# Tuning a nanobody against a GYD domain-containing protein

The target is a GYD domain-containing protein from an unclassified member of candidate division Zixibacteria.

Target sequence: MPKFVVMAKGTMEIKKNIKELKQKFIDLSNLFKAKEARVINAYAVMGYYDYLFITEASNLETAFELSAMIGAMGSFECETWPIMPLEELYDLI

Starting nanobody, numbered sequentially along the chain: QVQLVESGGGLVQPGGSLRLSCAASGFTSSLPAMNWYRQVPGQGLEWVTSILKSGSAAYADSVKGRFTVSRDNPKSTVSLQMNSLKPEDTGVYYCMAVESVYSGIQHWGQGTQVTVSS

Computed backbone of the complex, before any changes:
Amino acid sequence: MPKFVVMAKGTMEIKKNIKELKQKFIDLSNLFKAKEARVINAYAVMGYYDYLFITEASNLETAFELSAMIGAMGSFECETWPIMPLEELYDLI
Amino acid sequence: QVQLVESGGGLVQPGGSLRLSCAASGFTSSLPAMNWYRQVPGQGLEWVTSILKSGSAAYADSVKGRFTVSRDNPKSTVSLQMNSLKPEDTGVYYCMAVESVYSGIQHWGQGTQVTVSS
């Protein structure tokens, strides 16, 4: 299944209500599940972004829709990048 | 000045149906992606469903197959058809839109009460 990294920055609204963060991650996980996708791993990051999610989605169109829906939910701004394990890249080159 | 107004809530028996409506005004262009959330007594706000301008929708697992979200872009309305209602669906239902994905400023309606009890 294609993998995507979602680099997320919390919006000002979630920063004002940080105690709701756990529920927002549950909502995010449910959103991915609703599109037959999943969040594989989640990390807090130290830098410009606040969170990093390793995800799977069936195709590029689904990944675009998920990115739009994450933004529309109001808790995160995100960039989504396609990723591949290096072992798989080696099989192509 | 963006305004969202929910309607259609009420008291219904388990297994019953309700149709909620969200009327939007004050957007300068077509209605953006829209969300439904619910406040269950004693818990925080729970995401229920989202619908993109294209009509593509996603549903929380607890409502999938029972709830259907739809939008009427010319009328600036979003609707939530709720079938096979359960006592667990009891709560205040809110529609919400994000003003800007960069700011994350949320516009919320005042909510409509849904009560499912025998």
């Amino acid at each position: 299944m294609p993998k995507f990294v979602v680099m997320a920055k919390g919006t000002m609204e979630i920063k004002k209500n940080i105690k709701e963060l756990k529920q927002k991650f549950i909502d995010l996980s449910n959103l991915f599940k609703a599109k037959e996708a999943r969040v594989i791993n989640a990390y807090a990051v130290m830098g410009y972004y606040d969170y990093l999610f390793i995800t799977e989605a069936s195709n590029l169109e689904t990944a675009f829709e998920l990115s739009a829906m994450i933004g529309a939910m109001g808790s995160f701004e995100c960039e989504t990048w396609p990723i591949m394990p290096l072992e798989e890249l080696y099989d192509l080159i | 000045q963006v305004q969202l107004v929910e309607s259609g809530g009420g008291l219904v028996q388990p297994g019953g149906s309700l149709r909620l409506s969200c009327a939007a005004s004050g957007f300068t262009s077509s209605l953006p992606a829209m969300n439904w959330y619910r406040q269950v007594p004693g818990q925080g706000l729970e995401w229920v469903t989202s619908i993109l301008k294209s009509g593509s929708a996603a549903y929380a697992d607890s409502v999938k197959g029972r709830f259907t979200v739809s939008r009427d872009n010319p009328k600036s309305t979003v609707s939530l058809q709720m079938n096979s209602l359960k006592p667990e669906d009891t709560g205040v239902y809110y529609c919400m839109a994000v003003e800007s994905v960069y700011s994350g400023i949320q516009h919320w309606g005042q909510g409509t009460q849904v009560t499912v009890s025998s």

All structures and binding changes here are computed, not measured, and come from a model's prediction of each variant's interface.

## 1. Y59N

The nanobody's Y59, in CDR2, only grazed target N30 and A34. With asparagine in its place, the modelled interface improved, and Y59N entered the baseline. N59 brushed the same two residues just as lightly, so the contacts do not explain the gain.

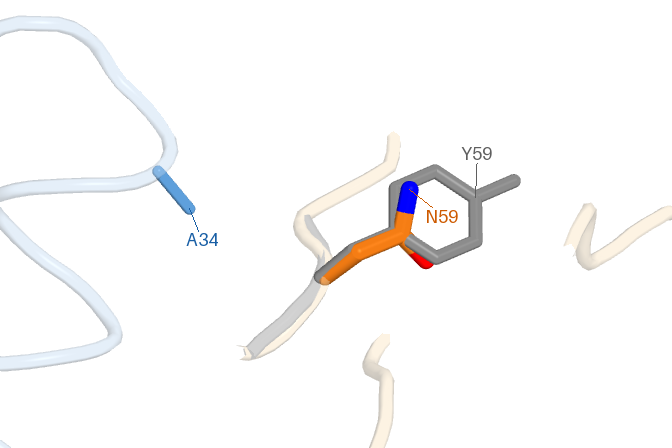
Y59N beside target A34, with the old side chain in gray, the new one in orange and the target in blue. Throughout, dashed lines are the polar contacts of just the one model drawn; the discussion ignores those that don't recur across predictions.

## 2. S50V

Also in CDR2, S50 made only faint contact with target M73. The change to valine was computed to be favorable and was carried forward. V50 packed against target M69. Methionine offers a largely nonpolar surface, which probably suits valine's methyl groups better than serine's hydroxyl.

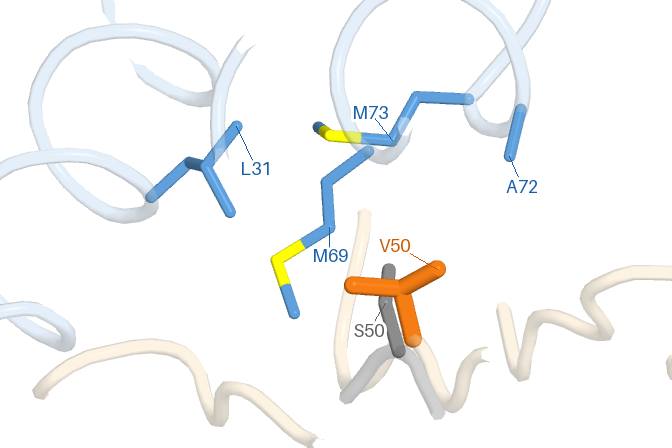
S50V among target L31, M69, A72 and M73.

## 3. N59Y

This variant restored tyrosine where the nanobody's N59 skimmed target N30 and A34. It came out behind in the prediction, and N59 stayed. The light contacts were again unchanged, but the preference for asparagine over tyrosine had now appeared with either serine or valine at position 50.

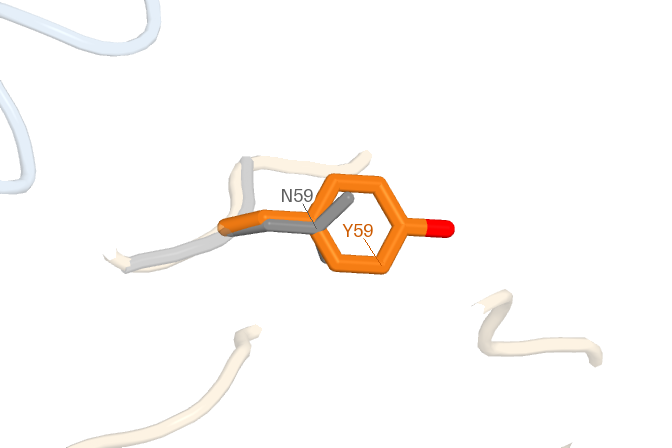
N59Y, with no target residue close enough to be drawn.

## 4. A58M and V98L

A58, in CDR2, rested on target K35 and M69, while V98, in CDR3, lay against target A72. Enlarging both made the modelled interface deteriorate sharply, and the pair was dropped. The nanobody could no longer be placed with confidence. Either larger side chain may have crowded a close fit, but their effects cannot be separated.

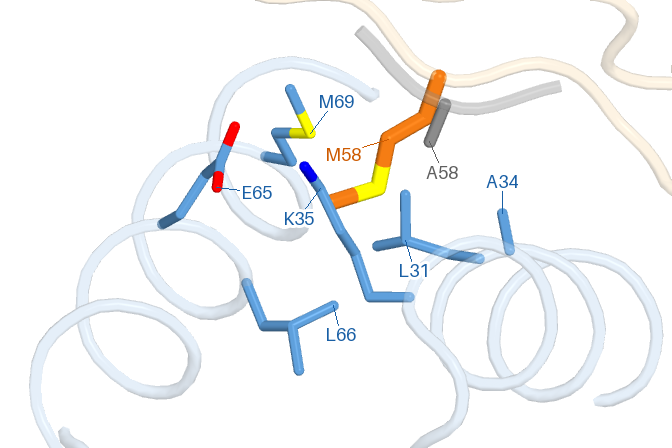
A58M with nearby target residues, including K35, E65 and M69.

## 5. N35Y

N35, in CDR1, hydrogen-bonded to the backbone of target A72. Tyrosine here was computed to be unfavorable and was not kept.

Y35 bonded to the backbone of target M69 instead and packed on A72 and M73. Around it, the nanobody's Y37 lost its hydrogen bond to the target M73 backbone, while Q106 gained one, and W47 lost its packing on target D27 and M73. The ring apparently made its own contacts at the expense of the framework's.

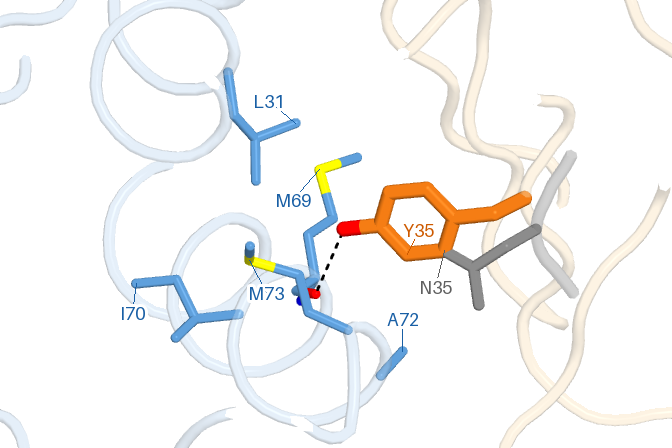
N35Y near target M69, A72 and M73.

## 6. V98F

This change put an aromatic ring where the nanobody's V98 touched target A72. The variant fell behind the baseline in the prediction, so valine remained. F98 still packed on A72 and also reached target G74. Extra contact was evidently not enough, perhaps because a compact side chain fits more easily against this helix end.

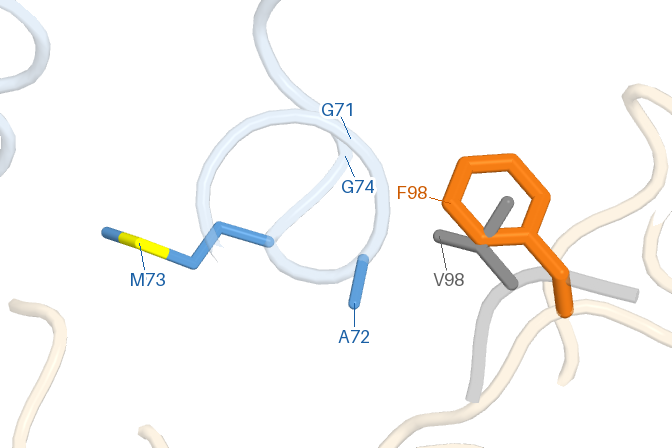
V98F beside target G71, A72, M73 and G74.

## 7. N35F

Phenylalanine replaced the nanobody's N35, the hydrogen-bond partner of the target A72 backbone. The modelled interface deteriorated severely, and the change was discarded.

F35 packed on target A72 and M73 but could form no side-chain hydrogen bond. As with tyrosine, Q106 gained a bond to the target M73 backbone while Y37 lost its own, and W47 came off M73. L52 also lost contact with target E65. Both rings seem too bulky here, with tyrosine's hydroxyl perhaps offering partial compensation.

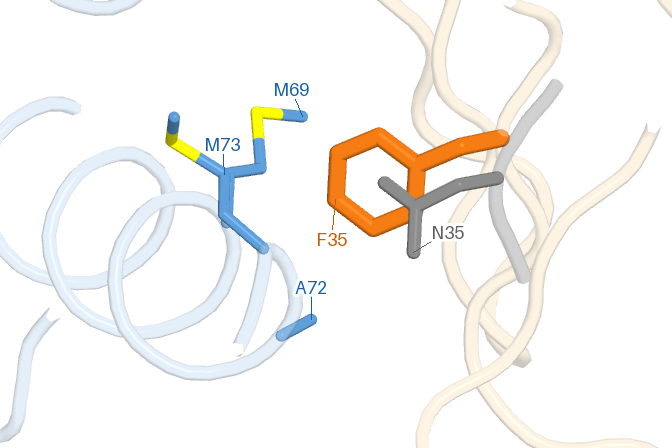
N35F against target M69, A72 and M73.

## 8. L52D

L52, in CDR2, lay across E65, A68 and M69 of a target helix. Aspartate was computed to be strongly unfavorable, and leucine stayed. No reliable binding arrangement emerged. In the earlier pose, the change would have removed nonpolar packing and set a negative charge near target E65, and both are plausible penalties.

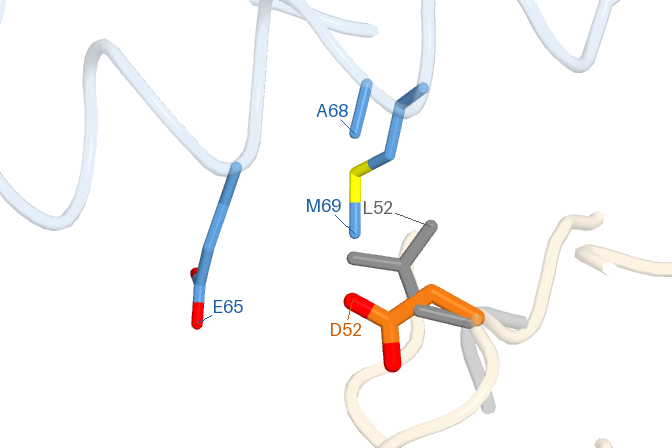
L52D laid onto the earlier design's pose, beside target E65, A68 and M69.

## 9. S56W

The small CDR2 residue S56 hydrogen-bonded to both K35 and E65 of the target. With tryptophan there, the variant came out far behind in the prediction and was set aside. Its position on the target became uncertain. A large indole probably cannot reproduce the way a hydroxyl accepts a bond from lysine while donating one to glutamate.

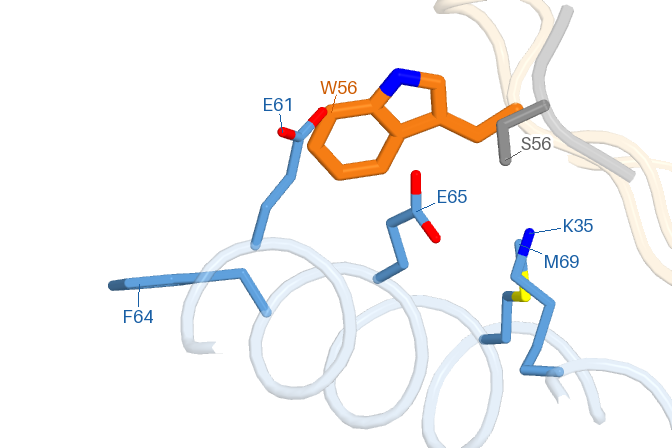
S56W with nearby target residues, including K35, E65 and M69.

## 10. S56F

Next, phenylalanine took the place of the nanobody's S56, the link to target K35 and E65. This change was computed to be highly unfavorable, leaving the baseline intact. Once more the prediction settled on no dependable pose. The two results suggest a need for something small and polar, although they do not separate added bulk from lost hydrogen bonds.

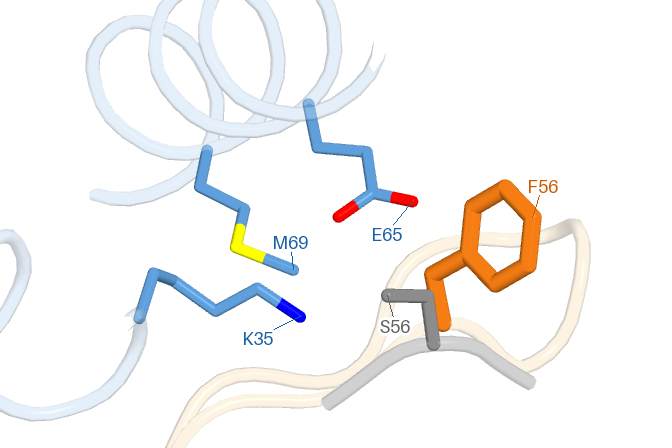
S56F near target K35, E65 and M69.

## 11. N35Y and V98A

Both nanobody residues met target A72, N35 through a hydrogen bond and V98 through packing. The modelled interface deteriorated greatly, and neither change was kept. The complex had no well-defined arrangement. Since N35Y alone had cost less, trimming V98 seems to have added to the damage, though V98A was not tested by itself.

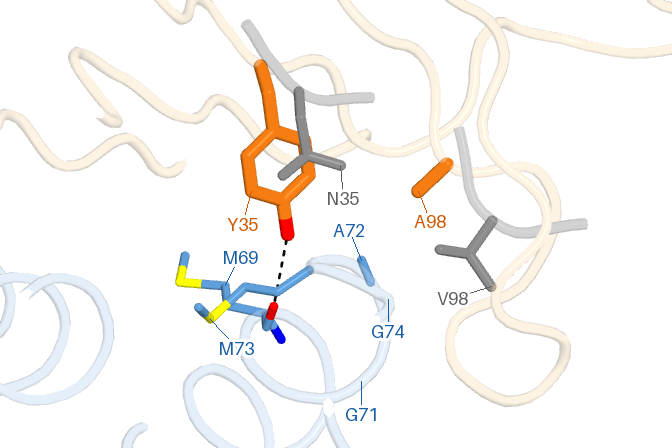
N35Y and V98A around target M69, A72, M73 and G74.

## 12. V101I

In the baseline, CDR3 residue V101 made only glancing contact with target E77. Isoleucine left the prediction essentially level, and valine was retained. I101 had no persistent contact with the target, so its extra carbon presumably had little to act on.

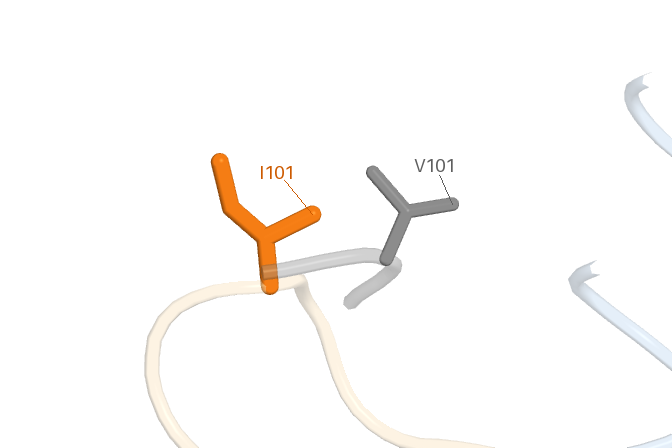
V101I, with no target residue within drawing range.

## 13. L52G

Glycine removed the nanobody side chain that covered target E65, A68 and M69. The variant came out behind in the prediction and was not adopted.

G52 made no lasting target contact, and the nanobody's A58 lost its packing on target M69. New contacts, from the A57 backbone to target K35 and from A60 to target N30, did not make up the difference. The loss was smaller than with aspartate, suggesting that leucine's packing matters and that a negative charge adds a further cost.

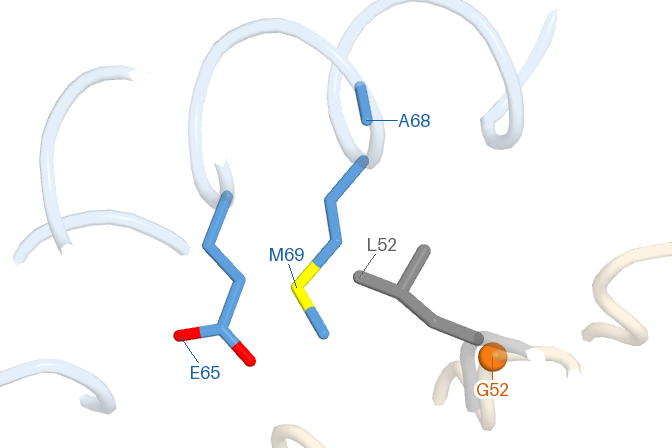
L52G opposite target E65, A68 and M69.

## 14. S30G and Q106N

S30, in CDR1, had no stable target contact, while Q106, in CDR3, hydrogen-bonded to the backbone of target G74 in the baseline. Together the changes were computed to be favorable, and both were carried forward.

G30 remained out of contact. N106 kept the G74 bond and also packed against and hydrogen-bonded to target E13. The nanobody's W108 gained a bond to E13 too, while A60 and the D61 backbone engaged target N30. The shorter amide may have helped the nanobody settle, but neither change was tried alone, and glycine could have acted through the shape of CDR1.

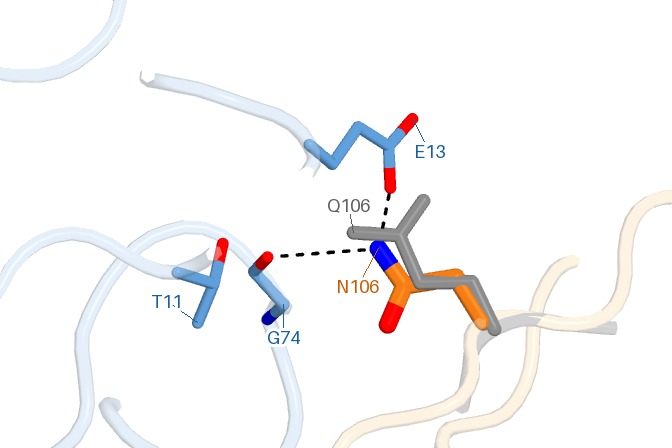
Q106N with target T11, E13 and G74.

## 15. V101Y

Tyrosine was tried at the nanobody's V101, which now had no regular contact with the target. The modelled interface was about the same, so the baseline stood. Y101 found no steady partner either, consistent with a position lying outside the interface.

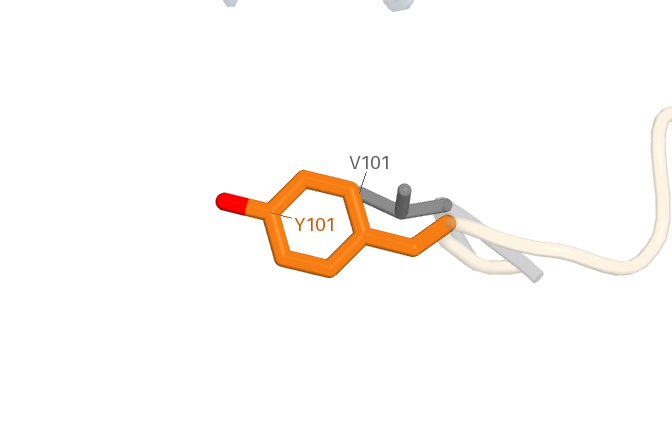
V101Y, with no target residue near enough to appear.

## 16. N59S

The nanobody's N59 still lightly touched target N30 and A34. Serine was computed to be roughly neutral, and asparagine was kept. S59 made the same marginal contacts. Small polar residues thus appeared interchangeable here, while tyrosine had fared less well.

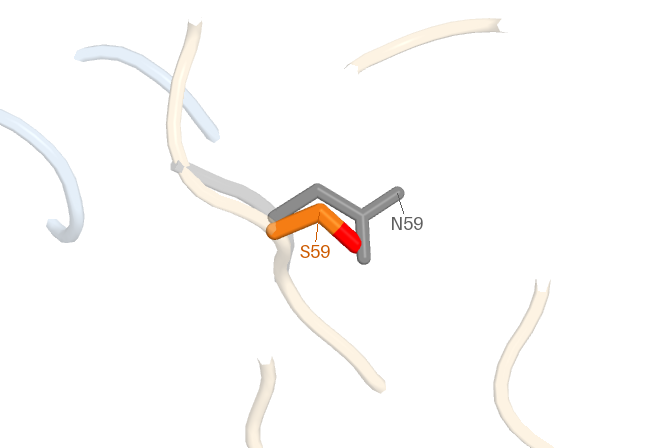
N59S, with no target residue close enough to be shown.

## The final design

The best design overall came from variant 14 and carried S30G, S50V, Y59N and Q106N. It came out far ahead of the starting nanobody in the prediction, with a confidently modelled interface.

Final sequence: QVQLVESGGGLVQPGGSLRLSCAASGFTSGLPAMNWYRQVPGQGLEWVTVILKSGSAANADSVKGRFTVSRDNPKSTVSLQMNSLKPEDTGVYYCMAVESVYSGINHWGQGTQVTVSS

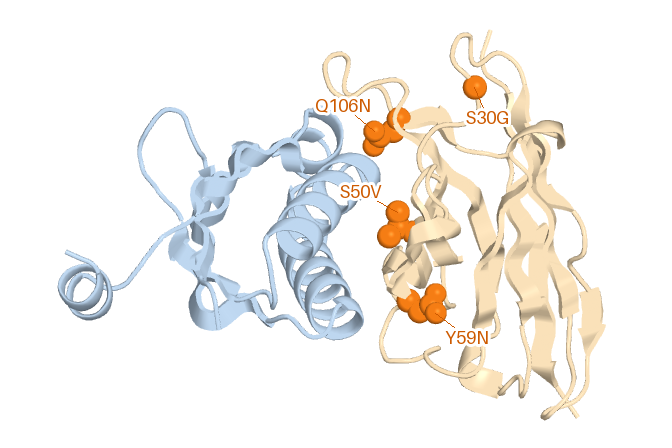
The final complex, with the target in pale blue, the nanobody in pale orange and the side chains that differ from the start as orange spheres.

## What this target wants from a binder

The predictions favor compact nonpolar side chains against the target helix that runs from E65 to M73. The nanobody's V50, L52 and A58 surround target M69, M96 covers M73, and V98 rests on A72. Framework W47, never varied, spans target D27, N30, L31 and M73.

They also favor well-placed polar groups. Nanobody N35 and Y37 bond to the backbone of target A72 and M73, and S56 links target K35 and E65. N106 and W108 engage target E13, and D61 forms a salt bridge with target K33. Position 59 does better small and polar, while position 101 tolerated both changes tried.

The predictions argue against aromatic rings at nanobody positions 35, 56, 59 and 98, against aspartate or glycine at 52, and against enlarging 58 and 98 together. On this surface, a bigger side chain could add contacts and still lower the predicted binding, so a change should be judged by its neighbors' contacts as well as its own.